The surface this binder covers is a stretch of inosine/xanthosine triphosphatase from Thermoproteus, where loops and helices rich in arginine and lysine border strands carrying small and aromatic side chains. Against it lies a helical minibinder of 68 residues.

Target sequence: MKVCIATSNKAKIEGVLGALKRIGLRGEIETTAWPQDVVPMTLEETVQGAIRRAVSSRRGDCLGVGVEAGFFTAAGVHFGVHVAAVYDGALIAVGASQAFQISEEEYLAFDKRGRGVLAELGTDREKGLVSALTNGAIVRRQLVEEAVYFALVSYMHLSGLKWSR

Starting binder: MVTFEDIKNEKDVEKVLDKILEYAFQMGDSVDDEEFNKLLEELVEIAREKGATEEQIAELKKSAEATI

The predicted pose of the binder on its target:
Amino acid sequence: MKVCIATSNKAKIEGVLGALKRIGLRGEIETTAWPQDVVPMTLEETVQGAIRRAVSSRRGDCLGVGVEAGFFTAAGVHFGVHVAAVYDGALIAVGASQAFQISEEEYLAFDKRGRGVLAELGTDREKGLVSALTNGAIVRRQLVEEAVYFALVSYMHLSGLKWSR
Amino acid sequence: MVTFEDIKNEKDVEKVLDKILEYAFQMGDSVDDEEFNKLLEELVEIAREKGATEEQIAELKKSAEATI
């Protein structure tokens, strides 16, 4: 199986590989650059971002995969999450990672580029905010893997494919 | 959308730092870490030339690396 992903981020690429292994699929991965990046501040935008990446990454008969990290607010509470989408040319299926609460100050710092608050988070491009929150017990790659895993589960469910277990 | 030219033309140090941070966020995962770090160091040098302190630069670098 050939898989196409619109990202240059190592954590996202490794998370996709981990999800494919967990579901028992062998795949070759091709990557493409994403032309610009915006941090989604709603769940709708996060899901749409993942879908756009999955659709745009597809070349030939590959399974298109998109992963988007973003924020959402529900009942006045702010969350961070990773959303994944898969696209086979006909069906789009979606999955999400665990979500985790962030503070109002953190949410606003990502929305408005608050330099002081952002500097204090202890996150980086590889490990992600979740690593800072969990003192390294959970890293970004693992959230990506969960999101992609559930996108693949949803794909098999919606397409009528069965788990071969 | 902030460009390299926008940063070069800005006279106010605080605005320079803000534009660099916005530029870093715009790049996101469209570039790998090596390219990101190279571009960030170039922009930081512009900030230094415009009078940014090393403390401001250290804060900017940490802020620019922030992600989900």
């Amino acid at each position: 199986m050939k898989v196409c992903i619109a990202t240059s981020n190592k954590a996202k690429i490794e998370g996709v590989l981990g999800a494919l292994k967990r579901i028992g699929l062998r795949g070759e991965i091709e990557t493409t650059a994403w032309p610009q990046d915006v941090v989604p501040m709603t769940l709708e935008e996060t899901v749409q971002g993942a879908i756009r990446r999955a659709v745009s990454s597809r070349r030939g008969d590959c399974l298109g995969v998109g992963v988007e990290a973003g924020f959402f607010t529900a009942a006045g509470v702010h969350f961070g999450v990773h959303v994944a989408a898969v696209y086979d040319g006909a069906l789009i299926a979606v999955g999400a990672s665990q979500a985790f609460q962030i503070s109002e100050e953190e949410y606003l710092a990502f929305d408005k580029r608050g330099r002081g608050v952002l500097a204090e988070l202890g996150t980086d491009r590889e490990k992600g905010l979740v690593s800072a929150l969990t003192n390294g017990a959970i890293v970004r790659r693992q959230l990506v893997e969960e999101a992609v895993y559930f996108a693949l589960v949803s794909y098999m469910h919606l397409s009528g494919l069965k788990w071969s277990r | 959308m902030v460009t390299f030219e926008d940063i070069k033309n800005e006279k106010d140090v605080e605005k320079v730092l803000d534009k660099i941070l916005e530029y870093a966020f715009q790049m996101g995962d469209s570039v790998d870490d090596e390219e990101f770090n190279k571009l960030l160091e170039e922009l930081v040098e512009i900030a230094r030339e415009k009078g940014a302190t090393e403390e401001q630069i250290a804060e900017l670098k940490k802020s620019a690396e922030a992600t989900i």

The binder's second helix runs past target Arg113 and Arg115, the following loop reaches target Lys12 and Arg53, and the fourth helix leads into a tail that rests on the strands. All structures here are computed, and so is every verdict on whether a change strengthens, weakens or preserves binding. Each trial makes one replacement in the incumbent, the best design so far.

## Trial 1: serine 30 to glycine

Binder Ser30, in the loop after the second helix, only grazes target Ser8 and Ala33 through Gln36. With glycine in its place, binding is presumably much reduced, and the starting design remains the incumbent. No reliable bound arrangement emerges. Such light contacts hardly explain the loss; glycine may make the loop too flexible.

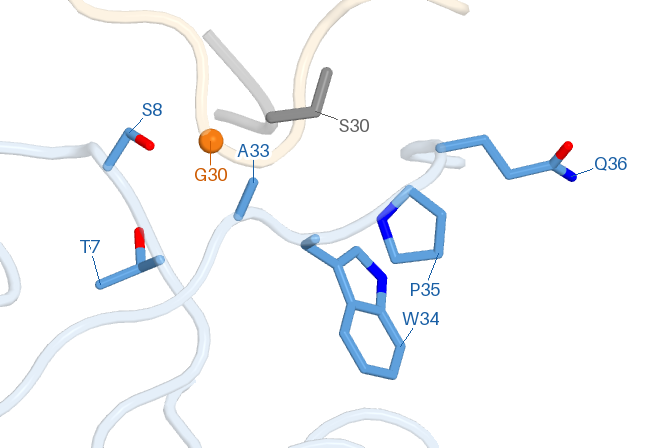
Serine 30 to glycine, overlaid on the earlier pose near target Ser8 and Pro35, with the old residue gray, the new orange and the target's blue. Here and below, any dashes link polar atoms that lie close in one sampled model; the discussion ignores those that don't recur across predictions.

## Trial 2: threonine 67 to proline

In the binder's tail, Thr67 rests on target Arg125 and hydrogen-bonds through its backbone to target Thr123 and Leu129. Proline puts predicted affinity in the severely compromised class. The variant cannot be placed with confidence, perhaps because proline restricts the backbone and removes its amide hydrogen.

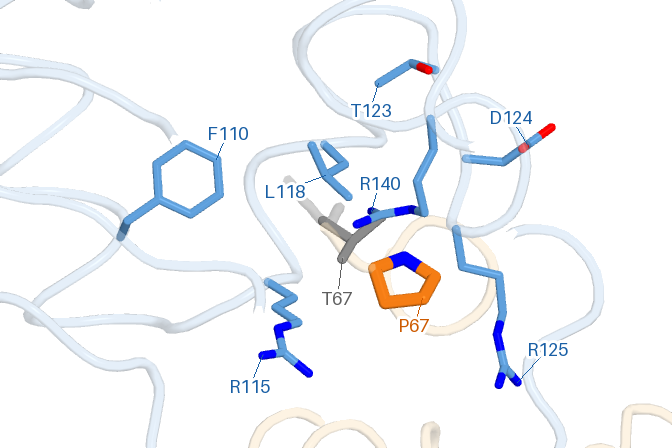
Threonine 67 to proline, with target Thr123, Arg125 and Arg140.

## Trial 3: isoleucine 68 to valine

The binder's terminal Ile68 lies against target Ala69, Gly70, Phe71 and His82, and shares a backbone hydrogen bond with target Leu129. Valine is flagged as probably far looser in binding than the incumbent. No dependable complex is modelled. Valine is just one carbon smaller, which suggests that these strands need isoleucine's full reach.

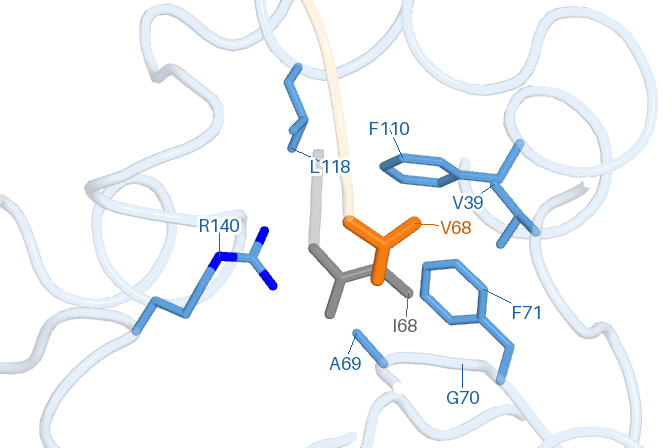
Isoleucine 68 to valine, with target Ala69, Gly70 and Phe71.

## Trial 4: threonine 67 to isoleucine

Binder Thr67, which contacts target Thr123, Arg125 and Leu129, gives way to a nonpolar residue. The predicted effect on affinity is beneficial, and this variant becomes the incumbent.

Ile67 trades those contacts for a backbone hydrogen bond to target Arg140, and binder Ile68 gains packing on target Val39. Binder Phe25 leaves target Phe110, while binder Gly28 and Val31 lose hydrogen bonds to target Arg125. Unlike proline, isoleucine keeps threonine's branching and amide hydrogen, so it may let the tail resettle without distortion.

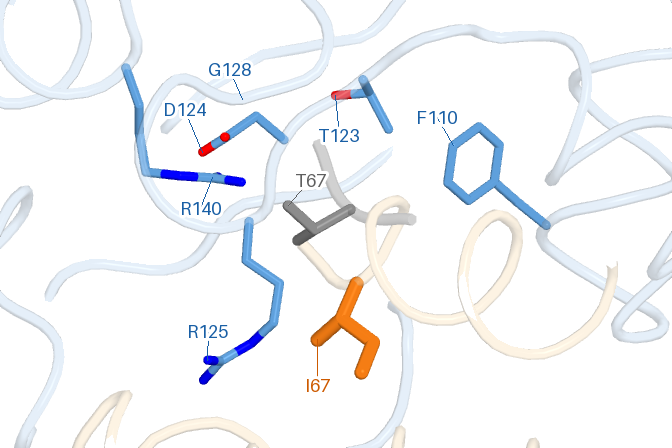
Threonine 67 to isoleucine, with target Thr123, Arg125 and Arg140.

## Trial 5: glutamate 65 to asparagine

Glu65, ending the binder's fourth helix, touches target Thr123 and the similarly charged Asp124, and hydrogen-bonds to the backbone of target Arg125. Under this replacement, modelled binding is essentially unaffected, so the incumbent stays.

Asn65 bonds through its backbone to target Thr123. The tail loses its new contacts with target Arg140 and Val39, while binder Phe25 regains target Phe110 and the binder's loop bonds to target Arg125 and Pro35. Gains and losses plausibly cancel.

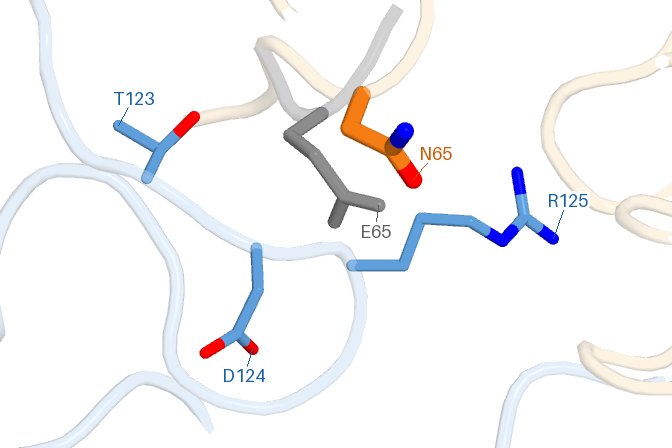
Glutamate 65 to asparagine, with target Thr123, Asp124 and Arg125.

## Trial 6: phenylalanine 25 to arginine

From the binder's second helix, Phe25 presses against target Val39, Arg113 and Leu118. As I read the prediction, arginine is a large loss for binding. The variant finds no convincing position, possibly because a positive charge suits neither the nonpolar patch nor the arginine beside it.

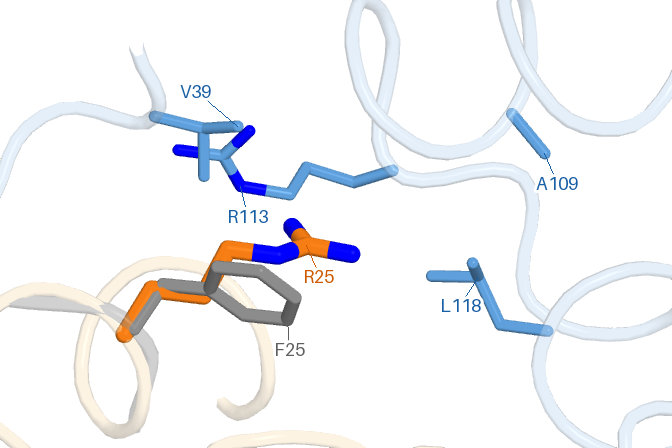
Phenylalanine 25 to arginine, overlaid on the earlier pose near target Val39, Arg113 and Leu118.

## Trial 7: lysine 62 to tyrosine

Lys62, in the binder's fourth helix, contacts only target Ala119. With tyrosine there, binding is presumably greatly reduced.

Yet Tyr62 hydrogen-bonds to target Glu106 and packs widely, including on target Phe110, Leu118 and Leu129. Some hydrogen bonds form elsewhere, but binder Glu22, Phe25 and Gln26 lose contacts with target Arg113, Leu118 and Asp37, respectively. The ring seems to win its place at the second helix's expense, so a residue's own contacts can mislead.

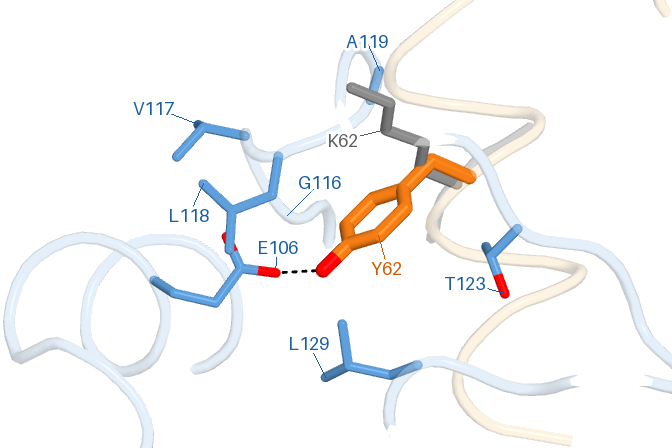
Lysine 62 to tyrosine, with the old binder overlaid on the new pose near target Glu106, Leu118 and Ala119.

## Trial 8: phenylalanine 25 to methionine

Binder Phe25, lying against target Val39, Arg113 and Leu118, receives a flexible, nonpolar side chain. Expected affinity is severely compromised, and no trustworthy complex results. Since both methionine and arginine fare badly, charge cannot be the whole story: the patch probably favors a broad, rigid ring.

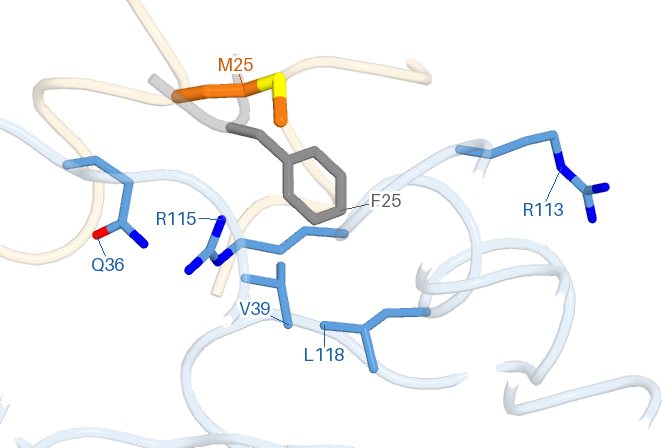
Phenylalanine 25 to methionine, with target Val39, Arg113 and Leu118.

## Trial 9: glycine 28 to aspartate

Gly28, in the binder's loop, makes only glancing contact with target Asp37 and Arg125. The prediction flags aspartate as probably far tighter in binding than the incumbent. This variant takes over, carrying both Asp28 and Ile67.

Asp28 forms salt bridges with target Lys12 and Arg140 and hydrogen bonds with target Asn9 and Arg125. Elsewhere, binder Met1 meets target Asp37 and Val38, binder Glu22 shifts from target Arg113 to Lys112, and the second helix sheds some packing. The likely source of the gain is a carboxylate placed between positive groups that glycine has no side chain to reach.

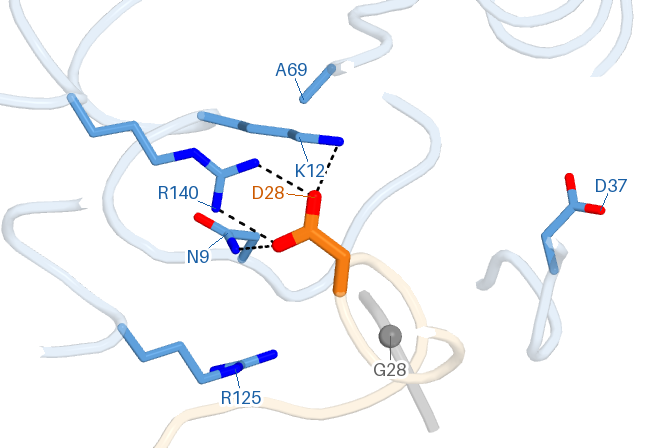
Glycine 28 to aspartate, with target Asn9, Lys12, Arg125 and Arg140.

## Trial 10: lysine 62 to arginine

Binder Lys62 still leans on target Ala119, and this replacement preserves its charge. No appreciable effect on affinity is expected, and lysine stays. Arg62 keeps the packing, hydrogen-bonds to that alanine's backbone and forms a salt bridge with target Glu120. These additions may do little more than repay the cost of displacing water.

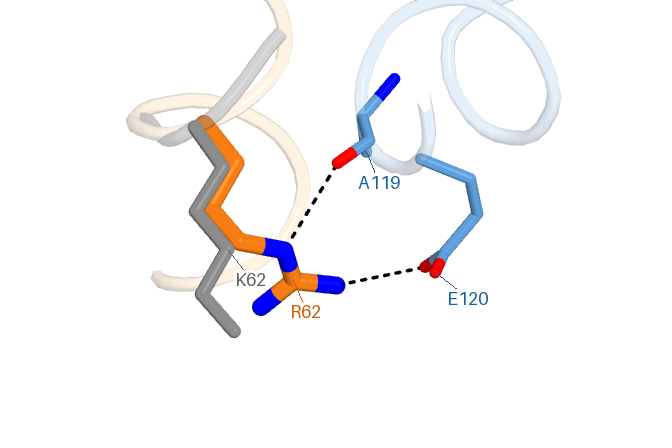
Lysine 62 to arginine, with target Ala119 and Glu120.

## Trial 11: serine 30 to tryptophan

In the incumbent's loop, Ser30 now sits against target Pro35 and Gln36. Under tryptophan, predicted binding is far worse, with no well-defined placement. The large ring may not fit. Taken with glycine, this suggests a position that needs a small residue without excess flexibility.

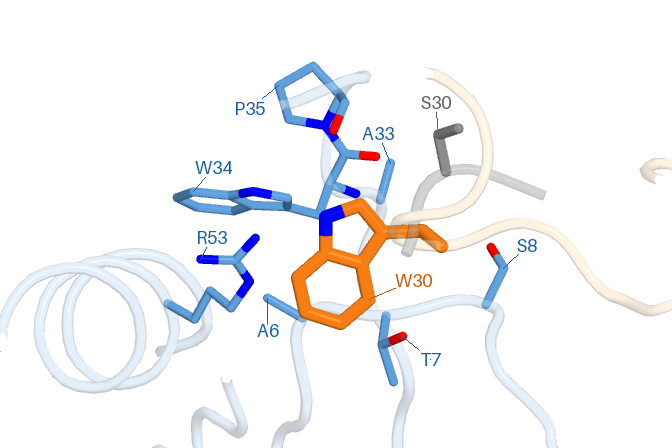
Serine 30 to tryptophan, overlaid on the earlier pose near target Ser8, Trp34 and Pro35.

## Trial 12: glutamate 22 to aspartate

Glu22, in the binder's second helix, lies along target Lys112 and forms a salt bridge with it. The way I see the prediction, shortening it is a non-event for binding, and the incumbent stands.

Asp22 pairs with target Arg113 instead, which binder Leu21 and Phe25 now also touch, while binder Ser63 loses its hydrogen bond to target Ala119. Either positive neighbor apparently serves about equally well.

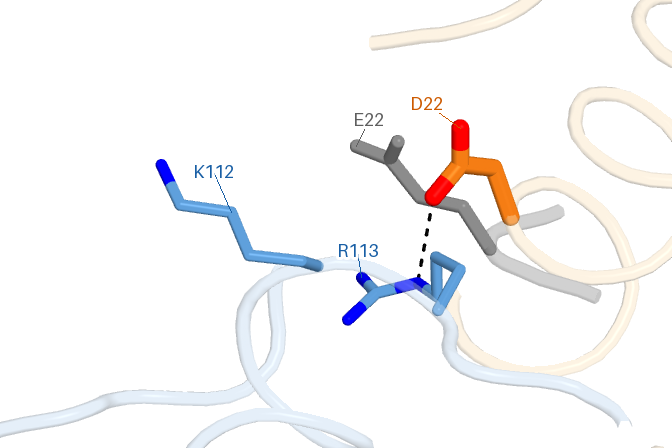
Glutamate 22 to aspartate, with target Lys112 and Arg113.

## Trial 13: aspartate 29 to asparagine

Asp29, in the binder's loop, forms salt bridges with target Lys12 and Arg53. It also hydrogen-bonds to target Thr7 and Ser8, touches target Trp34 and lies near the negative target Glu68. With asparagine substituted, binding is presumably sharply reduced. The modelled complex becomes uncertain. Asparagine is similar in size but neutral, so the salt bridges likely outweigh any repulsion from that glutamate.

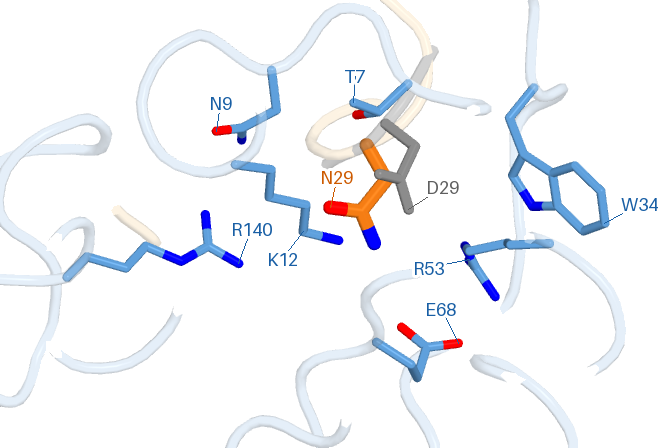
Aspartate 29 to asparagine, overlaid on the earlier pose near target Lys12, Arg53 and Glu68.

## Trial 14: glutamate 14 to tryptophan

Glu14, in the binder's second helix, holds target Arg115 through a salt bridge and a backbone hydrogen bond. Tryptophan leaves computed affinity badly compromised. No credible bound position appears, and either lost charge or added bulk could be responsible.

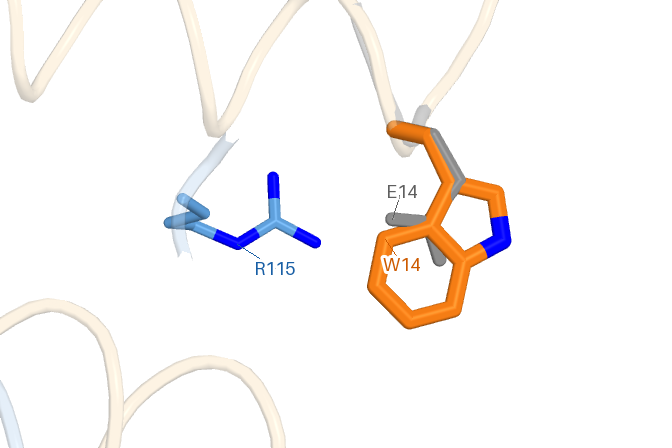
Glutamate 14 to tryptophan, overlaid on the earlier pose near target Arg115.

## Trial 15: glutamate 14 to tyrosine

Binder Glu14, paired with target Arg115, is exchanged for a ring bearing a hydroxyl. Tyrosine is flagged as probably binding far more loosely than the incumbent, and its placement is unresolved. Both aromatic replacements remove the carboxylate, which points to the salt bridge, although neither separates charge from size.

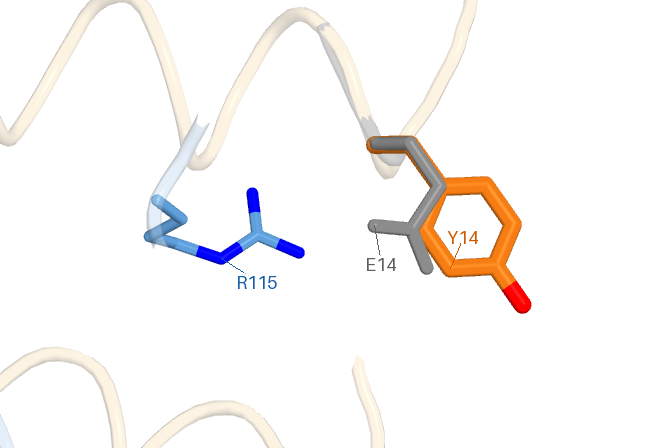
Glutamate 14 to tyrosine, overlaid on the earlier pose near target Arg115.

## Trial 16: leucine 17 to phenylalanine

One helical turn along, binder Leu17 nestles against target Arg115. The expected effect of phenylalanine on affinity is strongly detrimental. There is no reliable complex to inspect, but a rigid ring may crowd the arginine away from its acidic partners, binder Glu14 and Asp18.

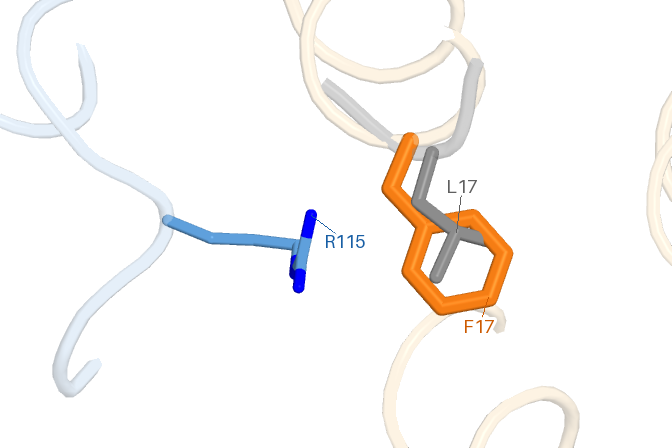
Leucine 17 to phenylalanine, overlaid on the earlier pose near target Arg115.

## Trial 17: leucine 60 to phenylalanine

Leu60, in the binder's fourth helix, scarcely reaches target Arg115. Under this replacement, computed binding is much worse, and the binder has no clear position on the target. So faint a contact does not explain the result; the ring might disturb packing between the binder's own helices.

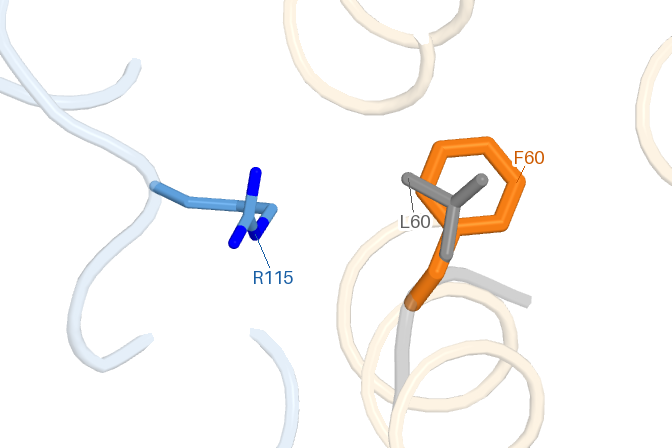
Leucine 60 to phenylalanine, overlaid on the earlier pose near target Arg115.

## Trial 18: serine 63 to valine

Ser63, also in the binder's fourth helix, hydrogen-bonds to the backbone of target Ala119. On my reading, valine is a large predicted loss for binding.

Val63 packs against target Arg115, Leu118 and Ala119 but lacks the hydroxyl, and binder Glu65 loses a hydrogen bond to the backbone of target Arg125. Each bond disappears without evident cost in an earlier trial, so the cause may be their joint loss or valine's branched bulk.

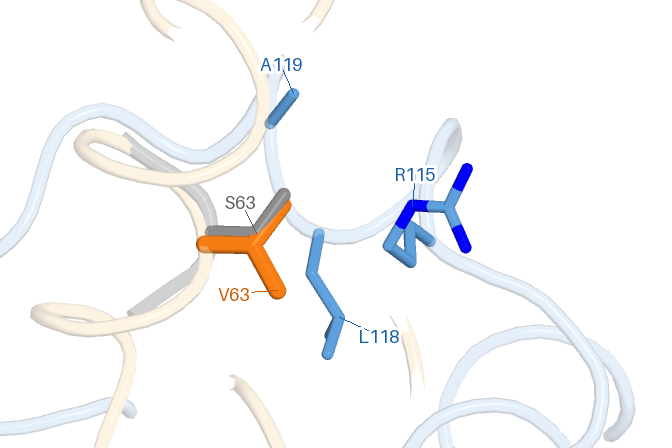
Serine 63 to valine, with target Arg115, Leu118 and Ala119.

## The resulting design

The best design overall comes from trial 9 and combines threonine 67 to isoleucine with glycine 28 to aspartate. It is predicted to bind far better than the start, and its interface is modelled with confidence.

Final binder: MVTFEDIKNEKDVEKVLDKILEYAFQMDDSVDDEEFNKLLEELVEIAREKGATEEQIAELKKSAEAII

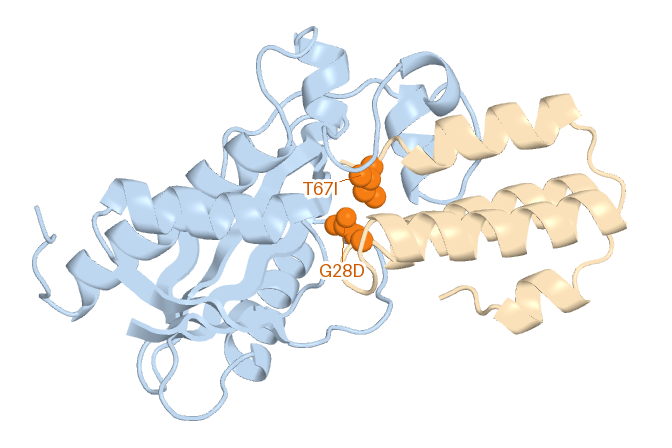
The whole final complex, with the target pale blue, the binder pale orange and the changed binder side chains, Asp28 and Ile67, as orange spheres.

The predictions favor, above all, negative charge in the binder's loop: Asp28 facing target Lys12 and Arg140, and Asp29 facing target Lys12 and Arg53. They also favor well-fitted nonpolar side chains, with the ring of binder Phe25 on target Phe110 and Leu118, binder Ile68 on the target's strands, and isoleucine just before it at position 67. Around target Arg115, the preferred arrangement combines the binder's acidic Glu14 and Asp18 with its aliphatic Leu17 and Leu21.

Binder positions 30 and 63 do best with serine among the residues tried, while positions 22, 62 and 65 accept modest polar replacements without predicted gain. The predictions argue against neutralizing binder Asp29, shortening Ile68, giving up the Phe25 ring, or placing glycine at 30, valine at 63 or proline at 67. They also disfavor the aromatic rings tried at binder positions 14, 17, 30, 60 and 62, even where a ring adds contacts.